The target is an acylphosphatase from Beijerinckiaceae.

Target sequence: MTGAKWIVRVRIGGRVQGVGFRAWTEKEANARGIEGWVRNRSNGEVEALFAGPRDAVEALCAACWRGPAHAWVESVEIVEADAATLGGRSVGSGFRQIATI

Starting antibody Fv, numbered sequentially along each chain: VH: EVQLQESGPSLVKPSQTLSLTCSVTGDSITKDYYSWIRKFPGNKLEYMGYIIGLGFTIYHPSLKSRISITRDTSKNQYYLQLNSVTTEDTATYYCASLPDGVWGAGTTVTVSS VL: DIVLTQSPATLSVTPGDSVSLSCRASQSVYSKLHWYQQKSHESPRLLIKYASSLQSGIPSRFSGSGSGTDFTLSINSVETEDFGMYFCQQFYSVLPTFGGGTKLEIK

Structure prediction before any mutation:
Amino acid sequence: MTGAKWIVRVRIGGRVQGVGFRAWTEKEANARGIEGWVRNRSNGEVEALFAGPRDAVEALCAACWRGPAHAWVESVEIVEADAATLGGRSVGSGFRQIATI
Amino acid sequence: EVQLQESGPSLVKPSQTLSLTCSVTGDSITKDYYSWIRKFPGNKLEYMGYIIGLGFTIYHPSLKSRISITRDTSKNQYYLQLNSVTTEDTATYYCASLPDGVWGAGTTVTVSS
Amino acid sequence: DIVLTQSPATLSVTPGDSVSLSCRASQSVYSKLHWYQQKSHESPRLLIKYASSLQSGIPSRFSGSGSGTDFTLSINSVETEDFGMYFCQQFYSVLPTFGGGTKLEIK
């Protein structure tokens, strides 16, 4: 039994880099009380980890299909994750952008 | 290539539940954003709701109390259930894949006694 | 709720004419707007993505323009197969909405 936050890993494909996606995600996540991180991937995707109440995480995942104004989203892949994937650094410290890999 | 096909009854009595199936071929329903949309007499389109990802659903606020969209990933099908129908629910019902802009052929459902 | 207003409601033309169909949004949807064609007894067909990007397989006589609140679908030299309904659809809001449609009919 757990009362823990629901955690997902999200990979977003399409024209999603260079359009303000990371900044948009950070703003939307903080507005919803969602913890985690967002980063660019060298393959052109945006990747994120969302941890928070299930309804809030679901809403943010749906919002990623829209993205920021100039994004063209073609895919959003969502996989459940656990607290170990937060790397400890993000737990209890809000939502932030992290380095490209 | 993604293809969608609706199936279900063409006639439903008032107060009953409308149940429709969308069969999807050419892609997995776990990867995309799958919708139910209906077209009323008079050509008005209404976006009823959608299902994404791990089964997350979003519904039109006016339908939220009586709509359910579900899926069976082993059959690559998703479903519409609309409870307590009235004659105002008479419409052509479409399933659609939002990313691809692909729609099923549509199925006309009449609600009458 | 984002309301899309399409005008005119009906447009009567002769094959060979060039036409423009208007879609106006009640608030900015940026470029998150699609155009669909629907002929009698058929499902909608996606014509234009993101206001101006022509969908694969759609004839080049179709084009889209606009952003924000004002959008236009243009058909250069209408062909007989083009008659039918045209809908705009915004996907900026959590729940997409459709315009009321424009009927393109033969004069």
């Amino acid at each position: 039994m757990t009362g823990a936050k629901w955690i997902v890993r999200v990979r977003i494909g399409g024209r999603v880099q260079g359009v303000g996606f990371r900044a948009w995600t950070e703003k939307e996540a903080n507005a919803r009380g969602i913890e985690g991180w967002v980063r660019n991937r060298s393959n052109g995707e945006v990747e994120a980890l969302f941890a928070g109440p299930r309804d809030a995480v679901e809403a943010l995942c749906a919002a990623c299909w829209r993205g920021p104004a100039h994004a063209w989203v073609e895919s959003v892949e969502i996989v459940e994750a656990d607290a170990a994937t937060l790397g400890g650094r993000s737990v209890g410290s809000g939502f932030r952008q992290i380095a490209t890999i | 290539e993604v293809q969608l096909q609706e199936s279900g009854p063409s006639l439903v009595k008032p107060s009953q539940t409308l149940s429709l199936t969308c069969s999807v071929t050419g892609d997995s329903i776990t990867k995309d954003y799958y919708s139910w949309i209906r077209k009323f007499p008079g050509n008005k389109l209404e976006y009823m709701g959608y299902i994404i990802g791990l089964g997350f659903t979003i519904y039109h606020p006016s339908l939220k109390s009586r709509i359910s969209i579900t899926r069976d990933t082993s059959k690559n099908q998703y479903y519409l259930q609309l409870n307590s129908v009235t004659t105002e629910d008479t419409a052509t019902y479409y399933c659609a894949s939002l990313p691809d802009g692909v729609w099923g052929a549509g199925t006309t459902v009449t609600v009458s006694s | 709720d984002i309301v899309l207003t399409q005008s005119p409601a009906t447009l009567s033309v002769t094959p060979g004419d060039s036409v423009s169909l208007s879609c106006r949004a009640s608030q900015s949807v940026y470029s998150k707007l699609h155009w669909y064609q629907q002929k009698s007894h058929e499902s909608p067909r996606l014509l234009i993505k993101y206001a101006s990007s022509l969908q694969s397989g759609i004839p080049s006589r179709f084009s889209g323009s606009g952003s924000g609140t004002d959008f236009t679908l243009s058909i250069n030299s209408v062909e007989t197969e083009d008659f039918g309904m045209y809908f705009c659809q915004q996907f900026y809001s959590v729940l997409p909405t459709f315009g009321g449609g424009t009927k393109l009919e033969i004069k």

All structures and binding effects described here are computed, and none has been measured.

The first mutant combines heavy-chain Y33F and I52L with light-chain K32A and F91S. Heavy-chain Tyr33 rests on target Trp65, and heavy-chain Ile52 on Cys61, Ala62 and Trp65 of the same helix. Light-chain Lys32 touches target Ala69 and hydrogen-bonds to the backbone of Arg66, Pro68 and Ala71, while light-chain Phe91 only grazes Arg66. Computed binding goes down, and the starting design remains the parent sequence. The mutant cannot be placed reliably on the target. Losing the lysine's hydrogen bonds is a plausible cause, but no replacement is isolated.

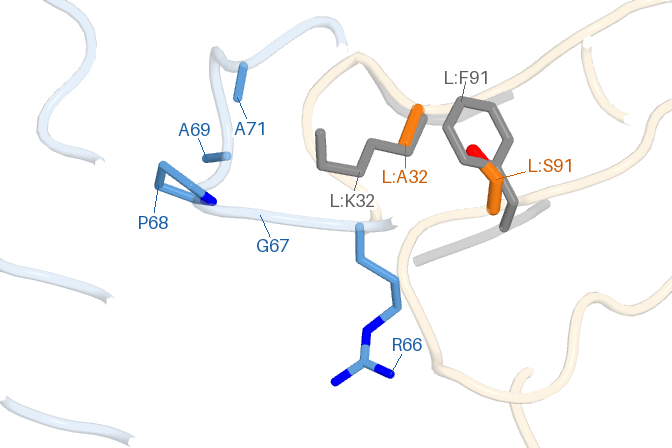
Light-chain K32A and F91S laid onto the earlier pose near target Arg66 to Ala69 and Ala71, with old side chains gray, new ones orange and target residues blue. Here and below, any dashes link polar atoms that lie close in one sampled model; some don't hold up in repeat predictions, and the text doesn't count them.

Heavy-chain I52F alters the CDR-H2 isoleucine lying against target Cys61, Ala62 and Trp65. The modelled interface improves greatly, and this mutant becomes the parent sequence. Phenylalanine keeps Cys61 and Ala62, drops Trp65 in this model and reaches Ile78 on a target strand. The heavy-chain Thr57 backbone also gains a hydrogen bond to target Glu58. The larger ring probably fills the nonpolar space between helix and strand more completely.

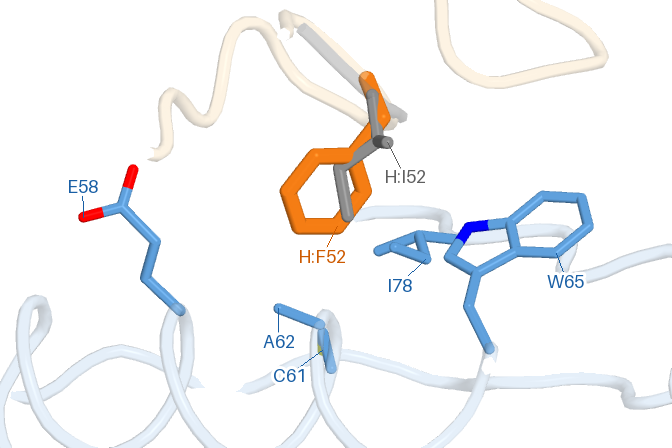
Heavy-chain I52F with target Glu58, Cys61, Ala62, Trp65 and Ile78.

Heavy-chain Y33F removes the hydroxyl from the CDR-H1 tyrosine that contacts target Trp65. The replacement is computed to be unfavorable and is dropped. Phenylalanine still meets Trp65, but the bond from heavy-chain Thr57 to target Glu58 disappears, as does a contact between light-chain Lys49 and target Trp72. The hydroxyl had no evident target partner, so the local contacts do not explain the decline.

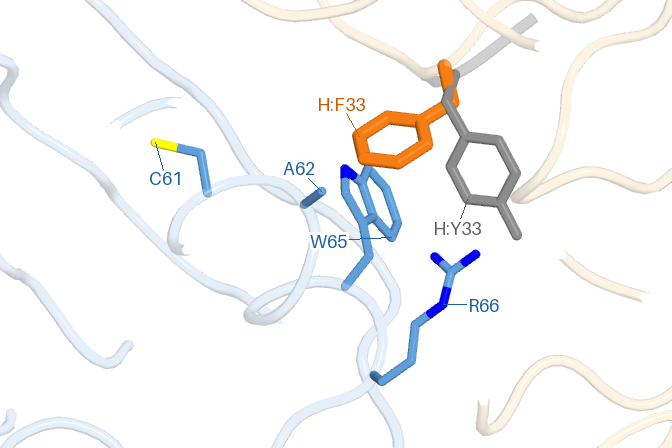
Heavy-chain Y33F with target Cys61, Ala62, Trp65 and Arg66.

Heavy-chain D32V and Y33W are paired with light-chain F91E and Y92D. Heavy-chain Asp32 lies at the fringe of target Trp65 and Glu74, Tyr33 contacts Trp65, and both light-chain aromatics just brush target Arg66. Computed binding is essentially unchanged, so the parent sequence stands. The new valine meets Trp65, the tryptophan spans Trp65 and Arg66, and the glutamate forms a salt bridge with Arg66, while the aspartate stays peripheral. Light-chain Lys32 trades target Ala71 for Gly67 as a backbone partner, and the heavy-chain Thr57 and light-chain Lys49 contacts lapse. Gains and losses may cancel.

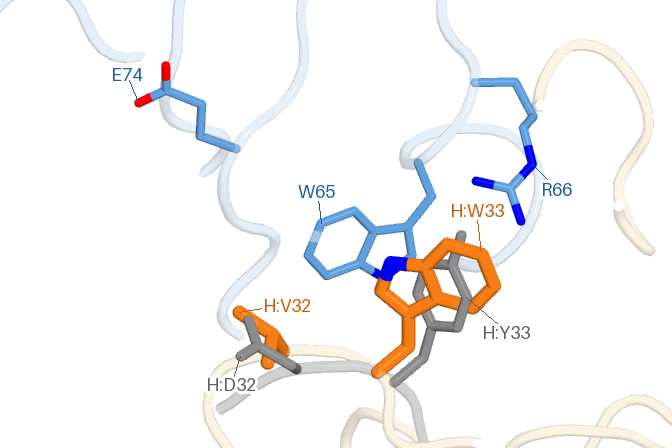
Heavy-chain Y33W and D32V with target Trp65, Arg66 and Glu74.

Light-chain S53N changes a CDR-L2 serine that sits against target Trp72. The modelled interface is about as good as before, and the replacement is not kept. Asparagine preserves the contact, suggesting that either small polar residue suffices. The heavy-chain Thr57 and light-chain Lys49 contacts vanish here too, so they probably contribute little.

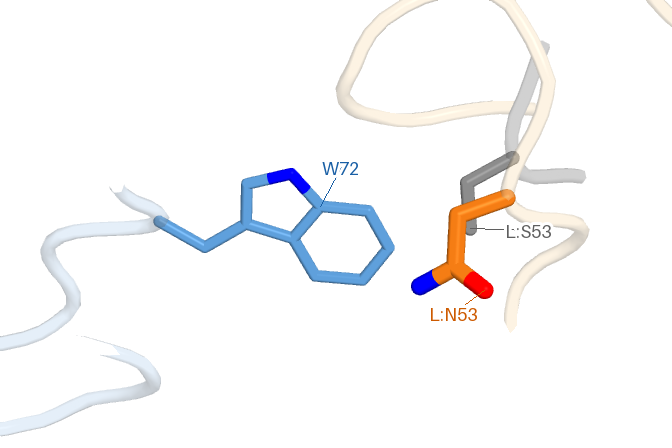
Light-chain S53N beside target Trp72.

Light-chain F91S, now alone, shrinks a CDR-L3 residue in marginal contact with target Arg66. It is predicted to improve binding and enters the parent sequence. Serine is just as marginal, the heavy-chain Thr57 and light-chain Lys49 contacts go, and light-chain Lys32 loses its bond to target Ala71. These changes do not account for the gain, though removing the ring might let neighboring loops settle better.

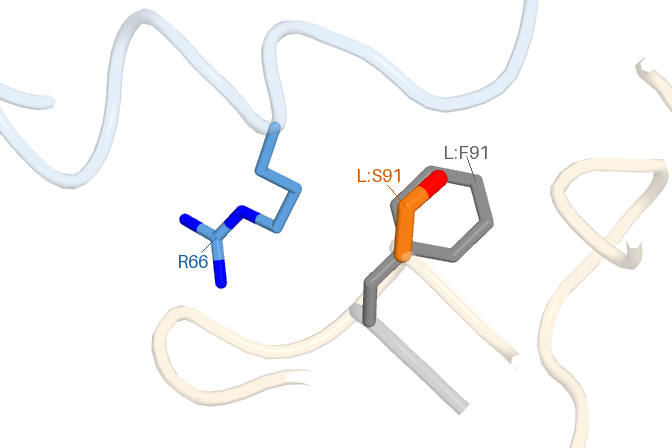
Light-chain F91S near target Arg66.

Light-chain Y50S replaces a CDR-L2 tyrosine that lies against target Trp72 and hydrogen-bonds to the Val73 backbone. Computed binding goes down sharply, and the tyrosine is retained. Serine still touches Trp72 but makes no bond to Val73, and a restored bond from light-chain Lys32 to target Ala71 does not compensate. Tyrosine probably suits this site because it offers the indole a broad face while holding a hydroxyl far enough out to reach the backbone.

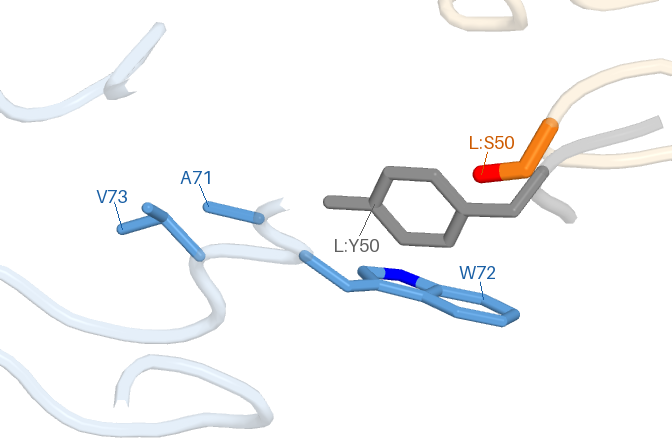
Light-chain Y50S with target Ala71, Trp72 and Val73.

In heavy-chain P99N, the residue replaced is a CDR-H3 proline resting on target Trp65. The modelled interface deteriorates, leaving the parent sequence as it was. Asparagine keeps Trp65, adds contact with target Glu74 and hydrogen-bonds to its backbone, and light-chain Lys32 again reaches target Ala71. However, heavy-chain Phe52, which touches Trp65 in the current parent sequence, no longer does so. Proline's rigid, nonpolar ring may be worth more here than added hydrogen bonding.

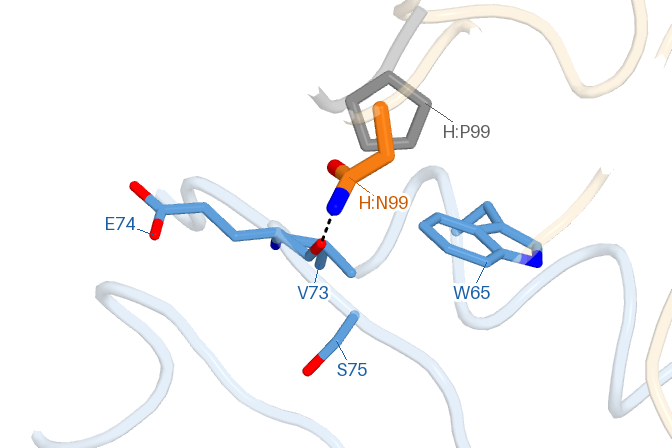
Heavy-chain P99N with target Trp65, Val73, Glu74 and Ser75.

The next mutant carries heavy-chain Y33H, Y50T and F52L with light-chain Y30W. On the heavy chain, Tyr33 contacts target Trp65, Tyr50 skims Ala62, and Phe52 covers Cys61, Ala62, Trp65 and Ile78. Light-chain Tyr30 meets target Ala69. The combination is computed to be strongly unfavorable and is discarded. No dependable binding geometry emerges. Given the earlier benefit of phenylalanine at heavy-chain position 52, its removal is a likely contributor, although the other replacements may share the cost.

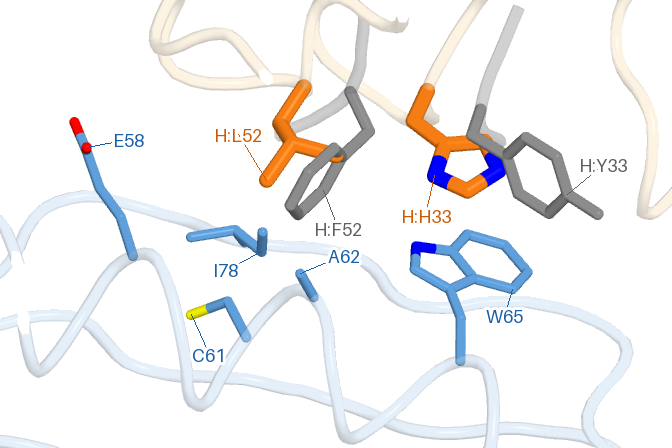
Heavy-chain F52L and Y33H with target Glu58, Cys61, Ala62, Trp65 and Ile78.

Heavy-chain K31Y, L54M and F56V are combined with light-chain Y50V. Heavy-chain Lys31 is only loosely near target Trp65, Val76 and Glu77. Heavy-chain Leu54 lies on target Trp6, Ile78, Val79 and Glu80, and Phe56 on Trp6, Glu58, Cys61 and Ile78. Light-chain Tyr50 engages target Trp72 and Val73. This set is predicted to impair binding severely and is not carried forward. Its placement is too uncertain to assign contacts. Losing the light-chain tyrosine was already costly alone, and shrinking heavy-chain Phe56 may also uncover nonpolar surface, but the effects cannot be separated.

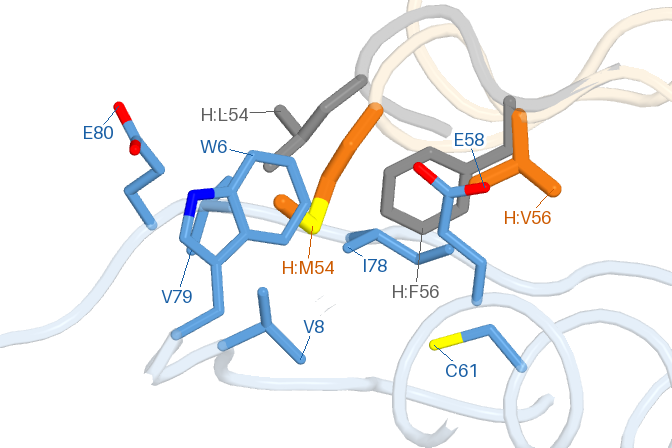
Heavy-chain L54M and F56V laid onto the earlier pose, with target Trp6, Val8, Glu58, Cys61 and Ile78 to Glu80.

Heavy-chain Y33L accompanies light-chain S31E, V94I and P96D. Heavy-chain Tyr33 contacts target Trp65. On the light chain, Ser31 grazes target Trp72, Val94 grazes Ala62 and Ala63, and Pro96 has no consistent partner. Computed binding goes up, and all four replacements join the parent sequence. Leucine maintains the Trp65 contact. Glutamate forms a salt bridge with target Arg15 and both touches and hydrogen-bonds to Trp72. Isoleucine settles against Ala62, its backbone bonding to Arg66, and aspartate forms a salt bridge with Arg66. Better nonpolar fit and charge pairing are both plausible reasons, but this mutant cannot apportion the credit.

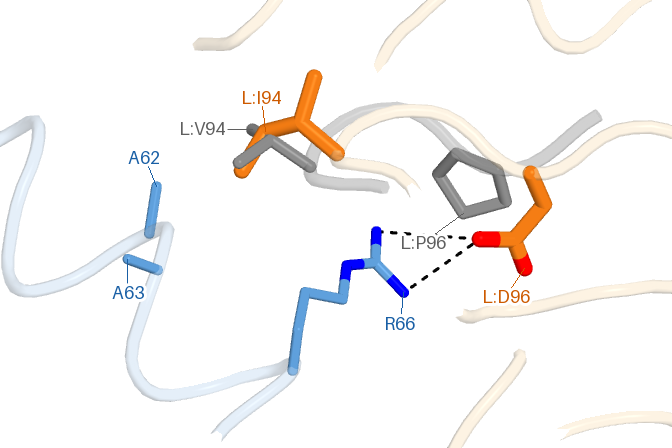
Light-chain V94I and P96D with target Ala62, Ala63 and Arg66.

Light-chain S93D places an acid at a CDR-L3 position whose backbone hydrogen-bonds to target Arg66. The replacement is computed to be neutral and is not adopted. The bond persists, and the light-chain Ser91 backbone gains one to Arg66. No new salt bridge forms, consistent with position 93 contributing mainly through its backbone.

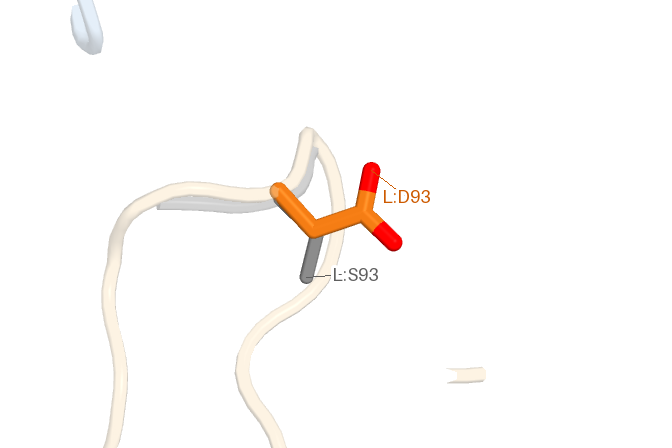
Light-chain S93D, with no target residue close enough to be drawn.

Light-chain K32V replaces the CDR-L1 lysine that touches target Ala69 and hydrogen-bonds to the backbone of Arg66 and Pro68. The modelled interface deteriorates markedly, so lysine stays. Valine loses the bonds and scarcely reaches Ala69. The long, positively charged side chain probably suits the backbone carbonyls exposed where the target helix ends, which a short nonpolar residue cannot satisfy. This also fits the decline of the earlier mutant containing K32A.

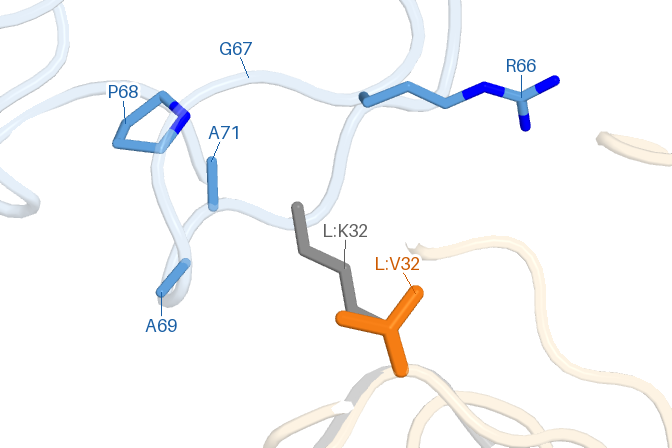
Light-chain K32V with target Arg66, Gly67, Pro68, Ala69 and Ala71.

Light-chain Y92A strips the ring from a residue on the margin of target Arg66. Computed binding holds level, and the parent sequence is unchanged. Alanine remains marginal, while heavy-chain Tyr50 gains a hydrogen bond to Arg66. The light-chain ring appears dispensable, in keeping with the neutral mutant that carried aspartate here.

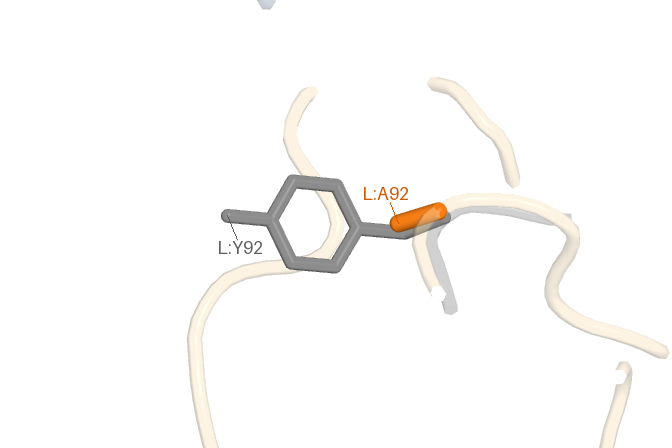
Light-chain Y92A, with no target residue near enough to be shown.

Light-chain E31L exchanges the glutamate that pairs with target Arg15 and both contacts and hydrogen-bonds to Trp72. It is predicted to leave binding about the same and is not kept. Leucine makes no lasting target contact. The glutamate's interactions therefore seem to add little, perhaps because water competes effectively for these polar groups.

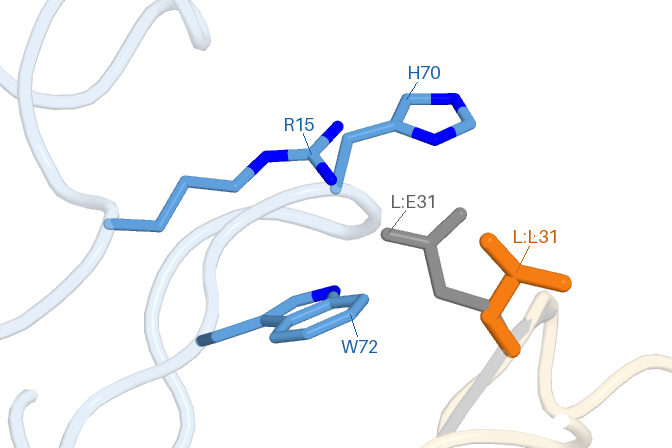
Light-chain E31L with target Arg15, His70 and Trp72.

Light-chain E31S returns the same glutamate, the partner of target Arg15 and Trp72, to the starting serine. Again computed binding shows no clear change, and glutamate remains in the parent sequence. Serine only brushes Trp72. The earlier joint gain thus probably comes from some combination of heavy-chain Y33L and light-chain V94I and P96D.

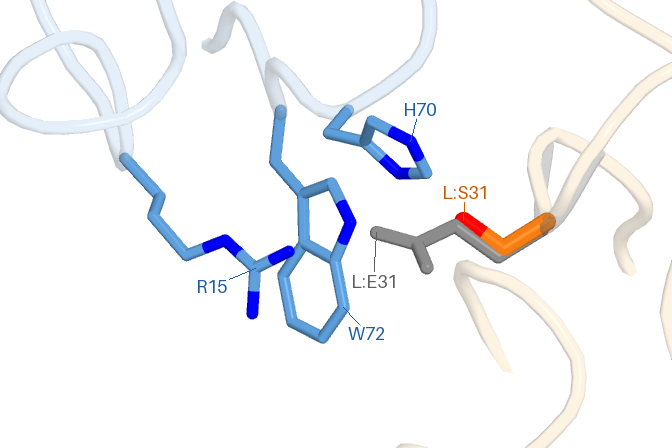
Light-chain E31S with target Arg15, His70 and Trp72.

The best design carries heavy-chain Y33L and I52F with light-chain S31E, F91S, V94I and P96D. Its interface is modelled with confidence, and its predicted binding is far better than that of the starting design.

Final sequence: VH: EVQLQESGPSLVKPSQTLSLTCSVTGDSITKDLYSWIRKFPGNKLEYMGYIFGLGFTIYHPSLKSRISITRDTSKNQYYLQLNSVTTEDTATYYCASLPDGVWGAGTTVTVSS VL: DIVLTQSPATLSVTPGDSVSLSCRASQSVYEKLHWYQQKSHESPRLLIKYASSLQSGIPSRFSGSGSGTDFTLSINSVETEDFGMYFCQQSYSILDTFGGGTKLEIK

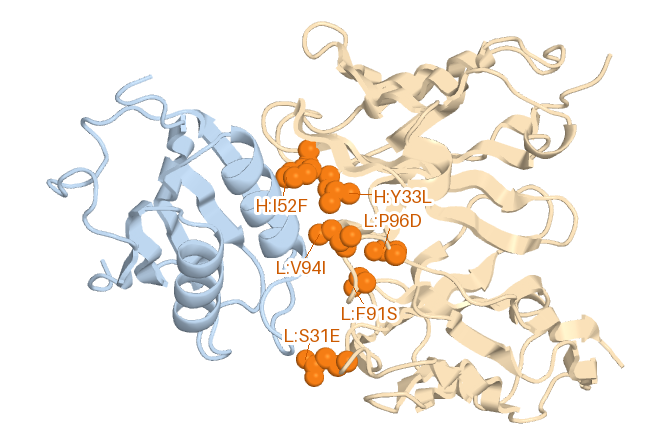
The whole final complex, with the target pale blue, the binder pale orange and side chains that differ from the start as orange spheres.

Against this target, the predictions favor nonpolar coverage of helix residues Cys61, Ala62 and Trp65 and the adjoining strand residues Trp6 and Ile78. Phenylalanine at heavy-chain position 52 has the clearest support. Heavy-chain Leu54 and Phe56 extend that coverage, though neither was varied alone. Beside target Trp65, proline is preferred to asparagine at heavy-chain position 99, and leucine serves at position 33 in the final combination. Along the target's Arg66 to Val73 stretch, the predictions favor side chains that reach the backbone: lysine at light-chain position 32, and tyrosine at position 50, which also covers Trp72. In the light-chain CDR-L3, serine is preferred to phenylalanine at position 91, while Ile94 against target Ala62 and Asp96 against Arg66 are supported only as part of a group.

Light-chain positions 31, 53, 92 and 93 tolerate the replacements tried. The predictions argue against shortening light-chain Lys32 or Tyr50, against phenylalanine in place of heavy-chain Tyr33, and against assuming that an extra hydrogen bond or salt bridge will strengthen binding.